# Nanobody substitutions against a DUF2538 domain-containing protein

Our target is a DUF2538 domain-containing protein from Staphylococcaceae.

Target sequence: MRKSYDKVTNIHEMMDNLEELIKNSNQPKIENEYFYLNHEHKELYLSLRSYFSESENNPSVDAACYITAIPEIYEVVNIFDHIFPLDWINHNGKLSDEFKKLRPHMQYIALAAAEASNIKFNTRPALSLGMDYWNIEQLKVFWQYTIIRRKNAM

Starting nanobody, with both chains numbered sequentially: QVQLVETGGGLVQAGGSLRLSCAASGSLSSIIYMGWFRQAPGKEREFVATIQVGIDLEYYADSVKGRFTISRDNGKNMVYLQMHSLKPEDTAIYYCAADSGGSEYDADYYDYWGQGTQVTVSS

A model of the two together, with the target as the first chain:
Amino acid sequence: MRKSYDKVTNIHEMMDNLEELIKNSNQPKIENEYFYLNHEHKELYLSLRSYFSESENNPSVDAACYITAIPEIYEVVNIFDHIFPLDWINHNGKLSDEFKKLRPHMQYIALAAAEASNIKFNTRPALSLGMDYWNIEQLKVFWQYTIIRRKNAM
Amino acid sequence: QVQLVETGGGLVQAGGSLRLSCAASGSLSSIIYMGWFRQAPGKEREFVATIQVGIDLEYYADSVKGRFTISRDNGKNMVYLQMHSLKPEDTAIYYCAADSGGSEYDADYYDYWGQGTQVTVSS
């Protein structure tokens, strides 16, 4: 294990180049190097960021855009009815009909992000549910969410 | 390995009510859905209702929505199907089923099944 670079796992190959991105000081947009499920996810994320202009200076709003921009999620949500990009998960204190349309792995991703933003329900913790269920691609999505959520700490 | 045991079936007049129970035992930690399917003579097994363990979301077939209620008892690994306003077309063998992933309504994704309990609704 490398002392100062120990990311602890092999899952960081896709993220190995974040340090290389920093050395490219003339690169203006780190979001071009984020992990995305596909090109549509990236396009929707950038679109939602431009709509939720607070996202530029608010990591919580930015990271919420990244999750709601997942194409499977975006397809079932009318995001423009909401002030915060994850507000669609809550309908009158209960999990919404939109949330109910999602498959479990997407439900757990969205719910974990909502919990991190203090949108809470009387459920088992979604991170605990996700850790027992997510495959590698889904772990990369959640990990990228956490990186964006903490972007000002970097 | 998961074992499922249904109880509560029987004969009831149209408009009546029944409550089915399913006791689950074994290695339950991987179960995402616990629910009910039914099969009438000469027909394919069809989805009735299921509950998503952990977050307790309830899913219903359109034919039973508003008449049937699924619920779960966390402490006892029990799932219940409360049936009201029963109709002769509800007559079937009702199976408890458990799913470790896949689809909430597609029987092909349910890995574990009970032996079934007969519900007969007389007209």

Every structure and binding outcome here comes from prediction, and none from measurement.

## E58D, Y59F and G101K

We begin with E58D and Y59F in CDR2 and G101K in CDR3, which together are predicted to be neutral. Position 58 hydrogen-bonds to target K100 through its backbone, so the shorter aspartate can do the same. F59 still rests against K100 but, lacking a hydroxyl, loses the hydrogen bond to target Q107. Position 101 only grazes target Y133, before and after. The starting design remains our best so far, which we call the incumbent.

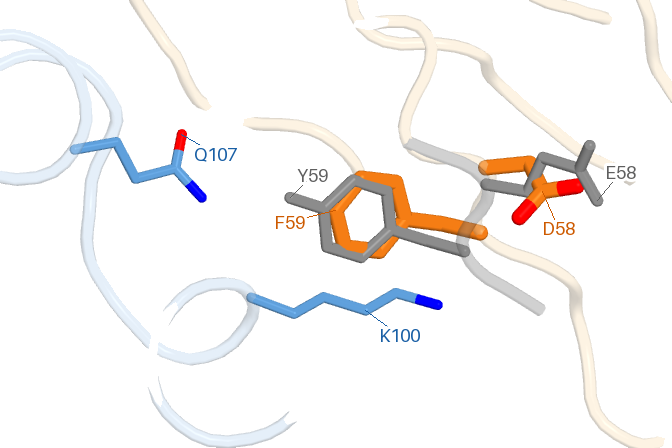
Y59F and E58D beside target K100 and Q107, with old side chains in gray, new ones in orange and target residues in blue. Only one of the repeated predictions is pictured each time, with dashes for its possible hydrogen bonds; the text goes by what most predictions agree on, which may be fewer bonds.

## E58W

With E58W, predicted affinity falls sharply. The glutamate's backbone was bonded to target K100, and the tryptophan variant cannot be placed on the target with confidence. A backbone contact need not leave the side chain free to vary: perhaps this spot prefers an acid, or cannot accommodate a bulky ring. We keep E58.

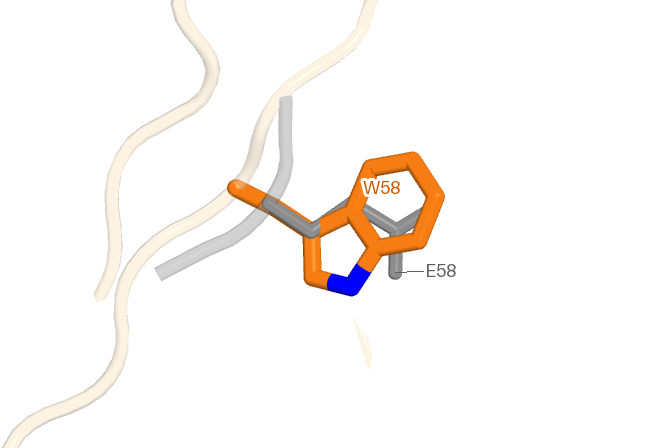
E58W, with no target residue near enough to be drawn.

## I32F

I32F, in CDR1, is predicted to be deleterious. The isoleucine lies against target Y133, and phenylalanine reaches P104 and Y108 as well. In CDR2, I55 gains contact with target F99 and Y59 bonds to the K100 backbone, but the backbone hydrogen bond between binder G54 and target R124 disappears. The larger ring may shift the neighboring loop at a cost that outweighs the extra packing. I32 stays.

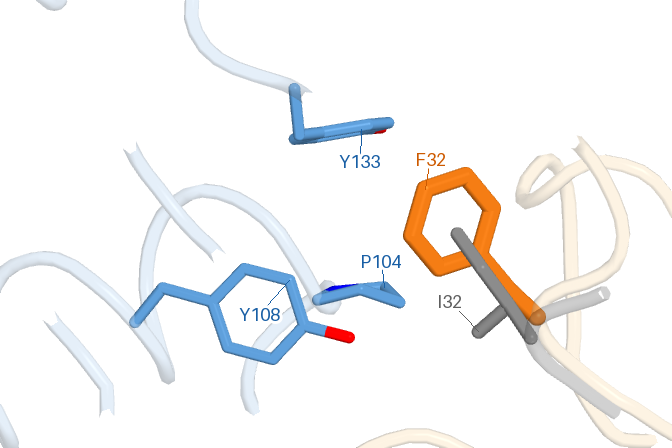
I32F with target P104, Y108 and Y133.

## G102K

Next comes G102K in CDR3, and predicted affinity holds about steady. The glycine skims target Y133, while the lysine skims R103 instead. Binder Y59 also loses its hydrogen bond to target Q107. Position 102 seems too peripheral for the added charge to matter much, and the incumbent stands.

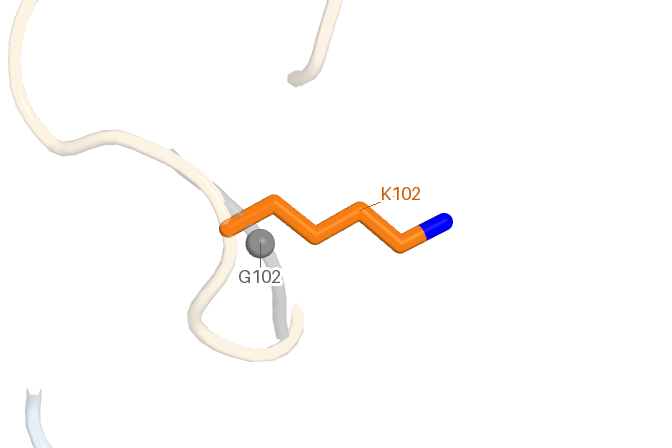
G102K, with no target residue within drawing range.

## S103Y

One position along, S103Y is predicted to be beneficial. The serine makes no lasting contact, whereas the tyrosine lies against R103 in a target loop. An aromatic ring suits arginine, offering a broad face to its aliphatic stem and flat, charged tip, and that added contact plausibly explains the gain. We carry Y103 forward in a new incumbent.

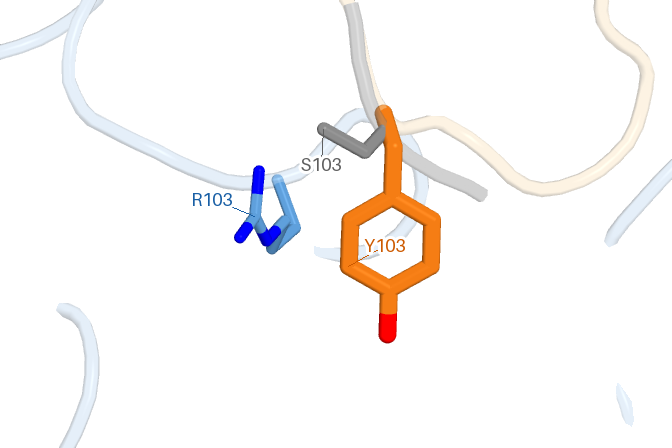
Binder substitution S103Y with target R103.

## Y33R, Q52M and L57I

When we combine Y33R in CDR1 with Q52M and L57I in CDR2, predicted affinity drops steeply. In the incumbent, Y33 sits against target P104, Q52 hydrogen-bonds to Q107 and Y108, and L57 nestles among L95, F99 and K100. The variant yields no reliable binding arrangement. Arginine replaces a ring with a charge, methionine gives up the amide, and isoleucine moves a branch toward the backbone. Any of these could be responsible, and none is kept.

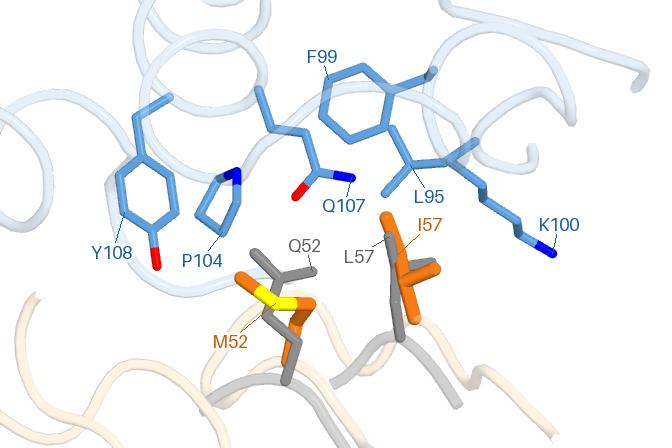
L57I and Q52M with target L95, F99, K100, P104, Q107 and Y108.

## I32S

Back in CDR1, I32S is predicted to be strongly deleterious. In this incumbent, I32 touches both target P104 and Y133, and with serine the modelled complex becomes uncertain. A small polar side chain may leave those rings poorly covered. With its present neighbors, position 32 fares better as isoleucine, so we retain it.

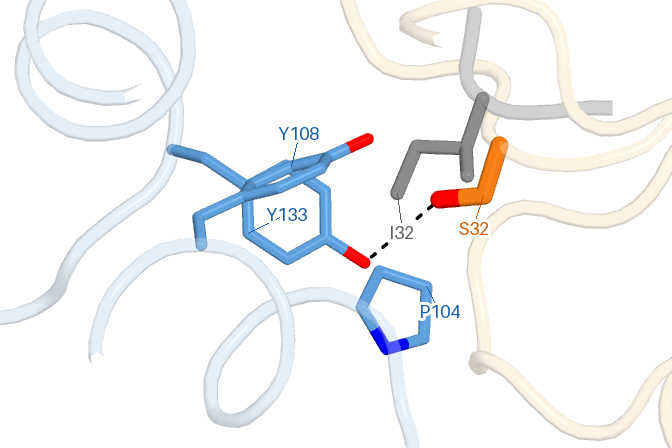
I32S with target P104, Y108 and Y133.

## Y59R

Predicted affinity falls a long way with Y59R in CDR2. The tyrosine rests on target K100, and the arginine variant finds no dependable fit. We can infer two possible problems: the aromatic face is gone, and a positive charge now sits next to a lysine. The incumbent is unchanged.

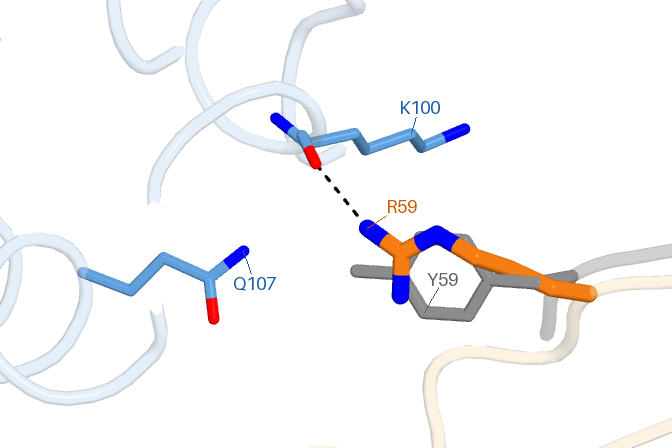
Y59R with target K100 and Q107.

## S29G, I55L and E58D

Now take S29G in CDR1 with I55L and E58D in CDR2: predicted affinity rises. Look at position 55. Isoleucine packs against target T123, while leucine, branching farther from the backbone, also reaches F99, Y108, L111 and L129, a largely hydrophobic patch. G29 gives up a faint contact with target D132, and D58 preserves the backbone bond to K100.

Elsewhere, binder Y59 gains a hydrogen bond to the K100 backbone, while the bonds from Q52 to target Y108 and from G54 to target R124 are lost. Better burial of leucine is an attractive explanation, although this step does not isolate it. All three substitutions enter the incumbent.

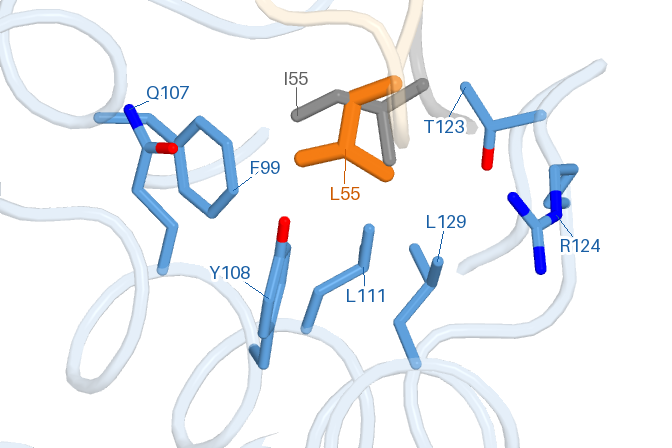
I55L with target F99, Q107, Y108, L111, T123, R124 and L129.

## S30R

S30R, in CDR1, is predicted to be neutral. Serine has no stable partner on the target, and the longer arginine forms a hydrogen bond to the backbone of D132. Why no gain? The contacts do not say, though such a bond may only repay the cost of shedding water and fixing a flexible side chain. We stay with S30.

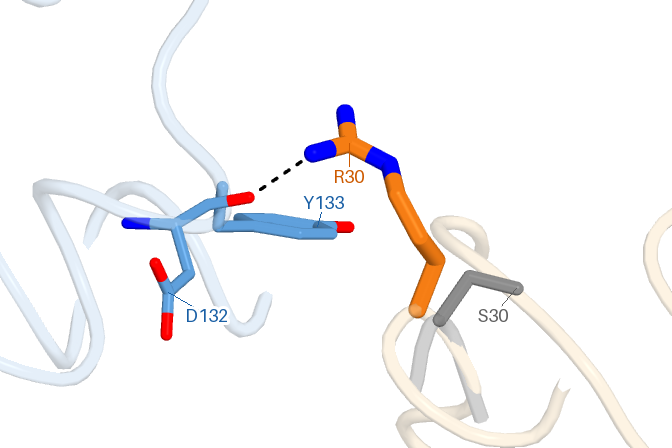
S30R with target D132 and Y133.

## Y59Q

Returning to position 59, we find a large fall in predicted affinity for Y59Q. Here the tyrosine packs against target K100 and hydrogen-bonds to its backbone and to Q107. Glutamine hardly reaches K100, and neighboring D58 loses its own backbone bond to that residue. Binder Q52 picks up packing and a hydrogen bond with target Y108, apparently too little to compensate.

Since phenylalanine was tolerated in a combination, while arginine and glutamine each fare badly, the ring looks more important than the hydroxyl. Y59 stays.

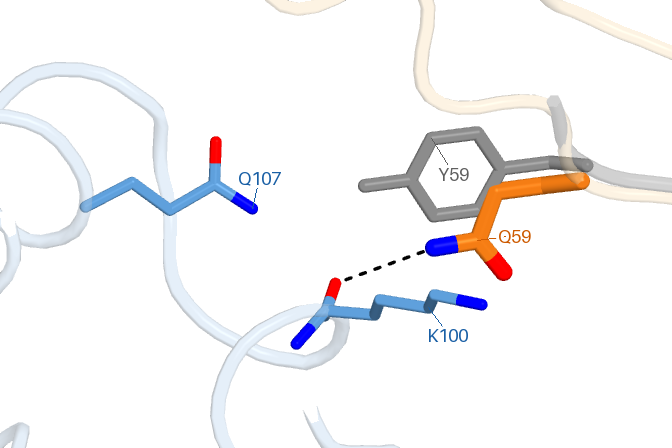
Y59Q with target K100 and Q107.

## L57Y

The CDR2 substitution L57Y is predicted to be highly deleterious. Leucine fits against target L95, F99 and K100, but the tyrosine variant gives no trustworthy complex. This nonpolar niche may be too tight for a longer, rigid ring with a polar tip. We keep the leucine.

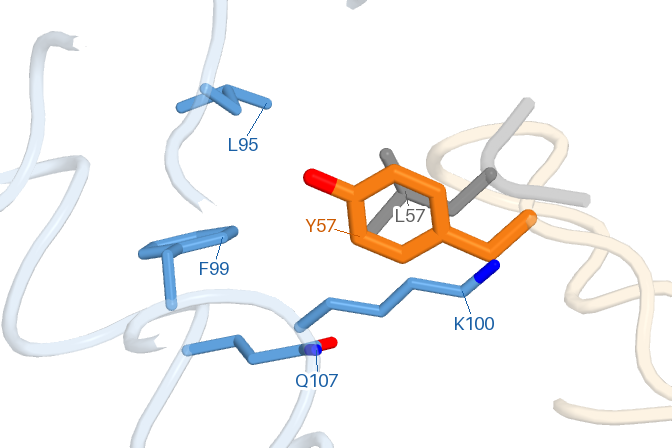
L57Y with target L95, F99, K100 and Q107.

## I32L, G54R and Y59H

With I32L in CDR1 plus G54R and Y59H in CDR2, predicted affinity plunges. Beforehand, I32 meets target P104 and Y133, G54 brushes R124 and L129, and Y59 engages K100 and Q107. Afterward, the nanobody's placement is too uncertain to read contacts from. Arginine might crowd or repel target R124, histidine offers a smaller, more polar ring, and leucine changes the shape at position 32. We cannot divide the blame, and the set is discarded.

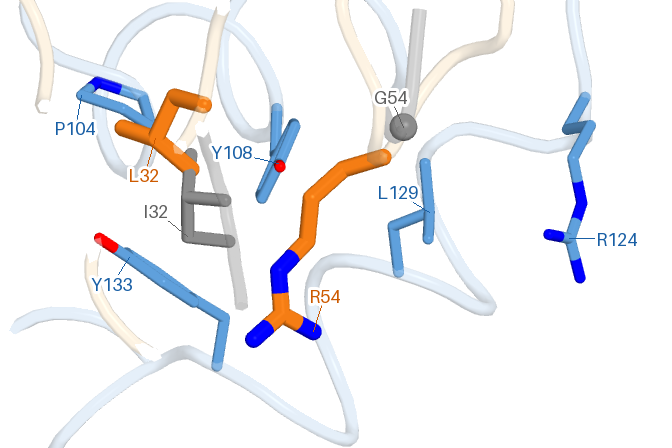
I32L and G54R with target P104, Y108, R124, L129 and Y133.

## L55K

On its own, L55K in CDR2 is predicted to be severely deleterious. The leucine is surrounded by target F99, Y108, L111, T123 and L129, and the lysine variant has no convincing docked structure. Burying a charge among these mostly nonpolar side chains would be costly, which likely explains the result. L55 remains.

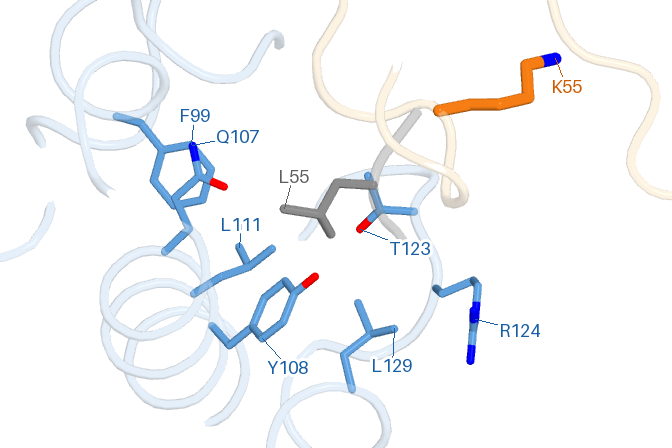
L55K laid onto the earlier design's pose, with target F99, Q107, Y108, L111, T123, R124 and L129.

## S30R, I32S and G54N

Together, S30R and I32S in CDR1 and G54N in CDR2 are predicted to be beneficial. Where glycine only brushed target R124 and L129, N54 hydrogen-bonds to Y108, R124 and Y133 and packs against L129 and Y133. Its compact amide can both donate and accept, which suits these polar groups. R30 bonds to the target D132 backbone and leans on Y133, while S32 keeps the contact with P104 but lets go of Y133.

The neighbors adjust too. The backbone of binder I31 bonds to target Y133, Q52 regains its bond to Y108, and L55 trades contact with L129 for Q107.

Recall that S30R alone was predicted to be neutral, and I32S strongly deleterious in an earlier incumbent. Perhaps serine now works because R30 and N54 take over at target Y133, and it may even make room for them. We never see G54N alone, so the credit belongs to the combination, which becomes the incumbent.

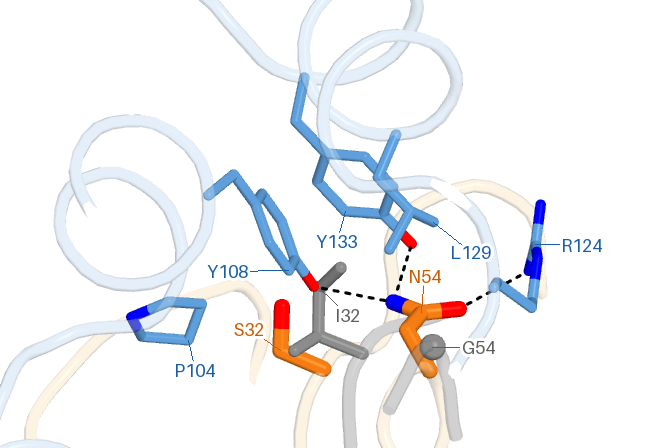
G54N and I32S with target P104, Y108, R124, L129 and Y133.

## Y33S, L55A and G101S

For Y33S in CDR1, L55A in CDR2 and G101S in CDR3, predicted affinity falls heavily. In the incumbent, Y33 covers target P104, L55 contacts F99, Q107, Y108 and T123, and G101 lightly touches R103 and P104. No credible complex emerges for the variant. Trimming two substantial side chains probably removes much of the packing, though we cannot separate their effects from that of G101S. The incumbent is retained.

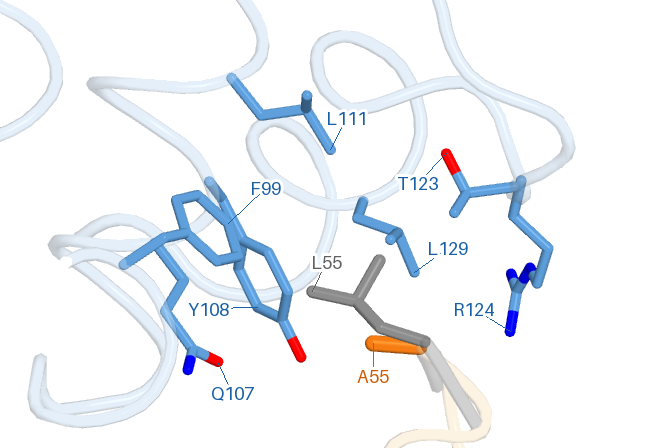
L55A laid onto the earlier design's pose, with target F99, Q107, Y108, L111, T123, R124 and L129.

## What this target wants from a binder

Our best design overall carries S29G, S30R, I32S, G54N, I55L, E58D and S103Y. Its predicted affinity is far above that of the start, and its interface is modelled with confidence.

Final sequence: QVQLVETGGGLVQAGGSLRLSCAASGSLGRISYMGWFRQAPGKEREFVATIQVNLDLDYYADSVKGRFTISRDNGKNMVYLQMHSLKPEDTAIYYCAADSGGYEYDADYYDYWGQGTQVTVSS

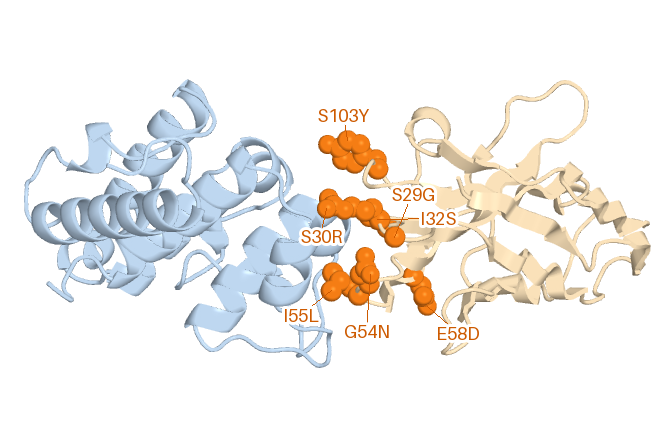
The whole final complex, with the target in pale blue, the binder in pale orange and side chains that differ from the start as orange spheres.

The predictions favor an interface centered on CDR2. They favor leucine at binder position 55, in the patch around target F99, Y108 and T123, and leucine at 57, against L95, F99 and K100. Beside target K100, they favor an aromatic ring at 59 and an acidic residue at 58, whose backbone makes the hydrogen bond. Amides at 52 and 54 supply bonds to target Q107, Y108, R124 and Y133, although neither was tested in isolation.

Around that core, the models favor a tyrosine at binder position 103 against target R103, and the best design keeps Y33 on target P104. Position 32 appears to depend on its neighbors: isoleucine is preferred alongside S30 and G54, while serine works with R30 and N54.

Finally, the predictions argue against a positive charge at 55, bulky rings at 32, 57 or 58, and swapping the ring at 59 for a flexible polar side chain. What they favor is a close fit at the hydrophobic patches, with nearby polar groups matched together, since an extra contact alone does not ensure a gain.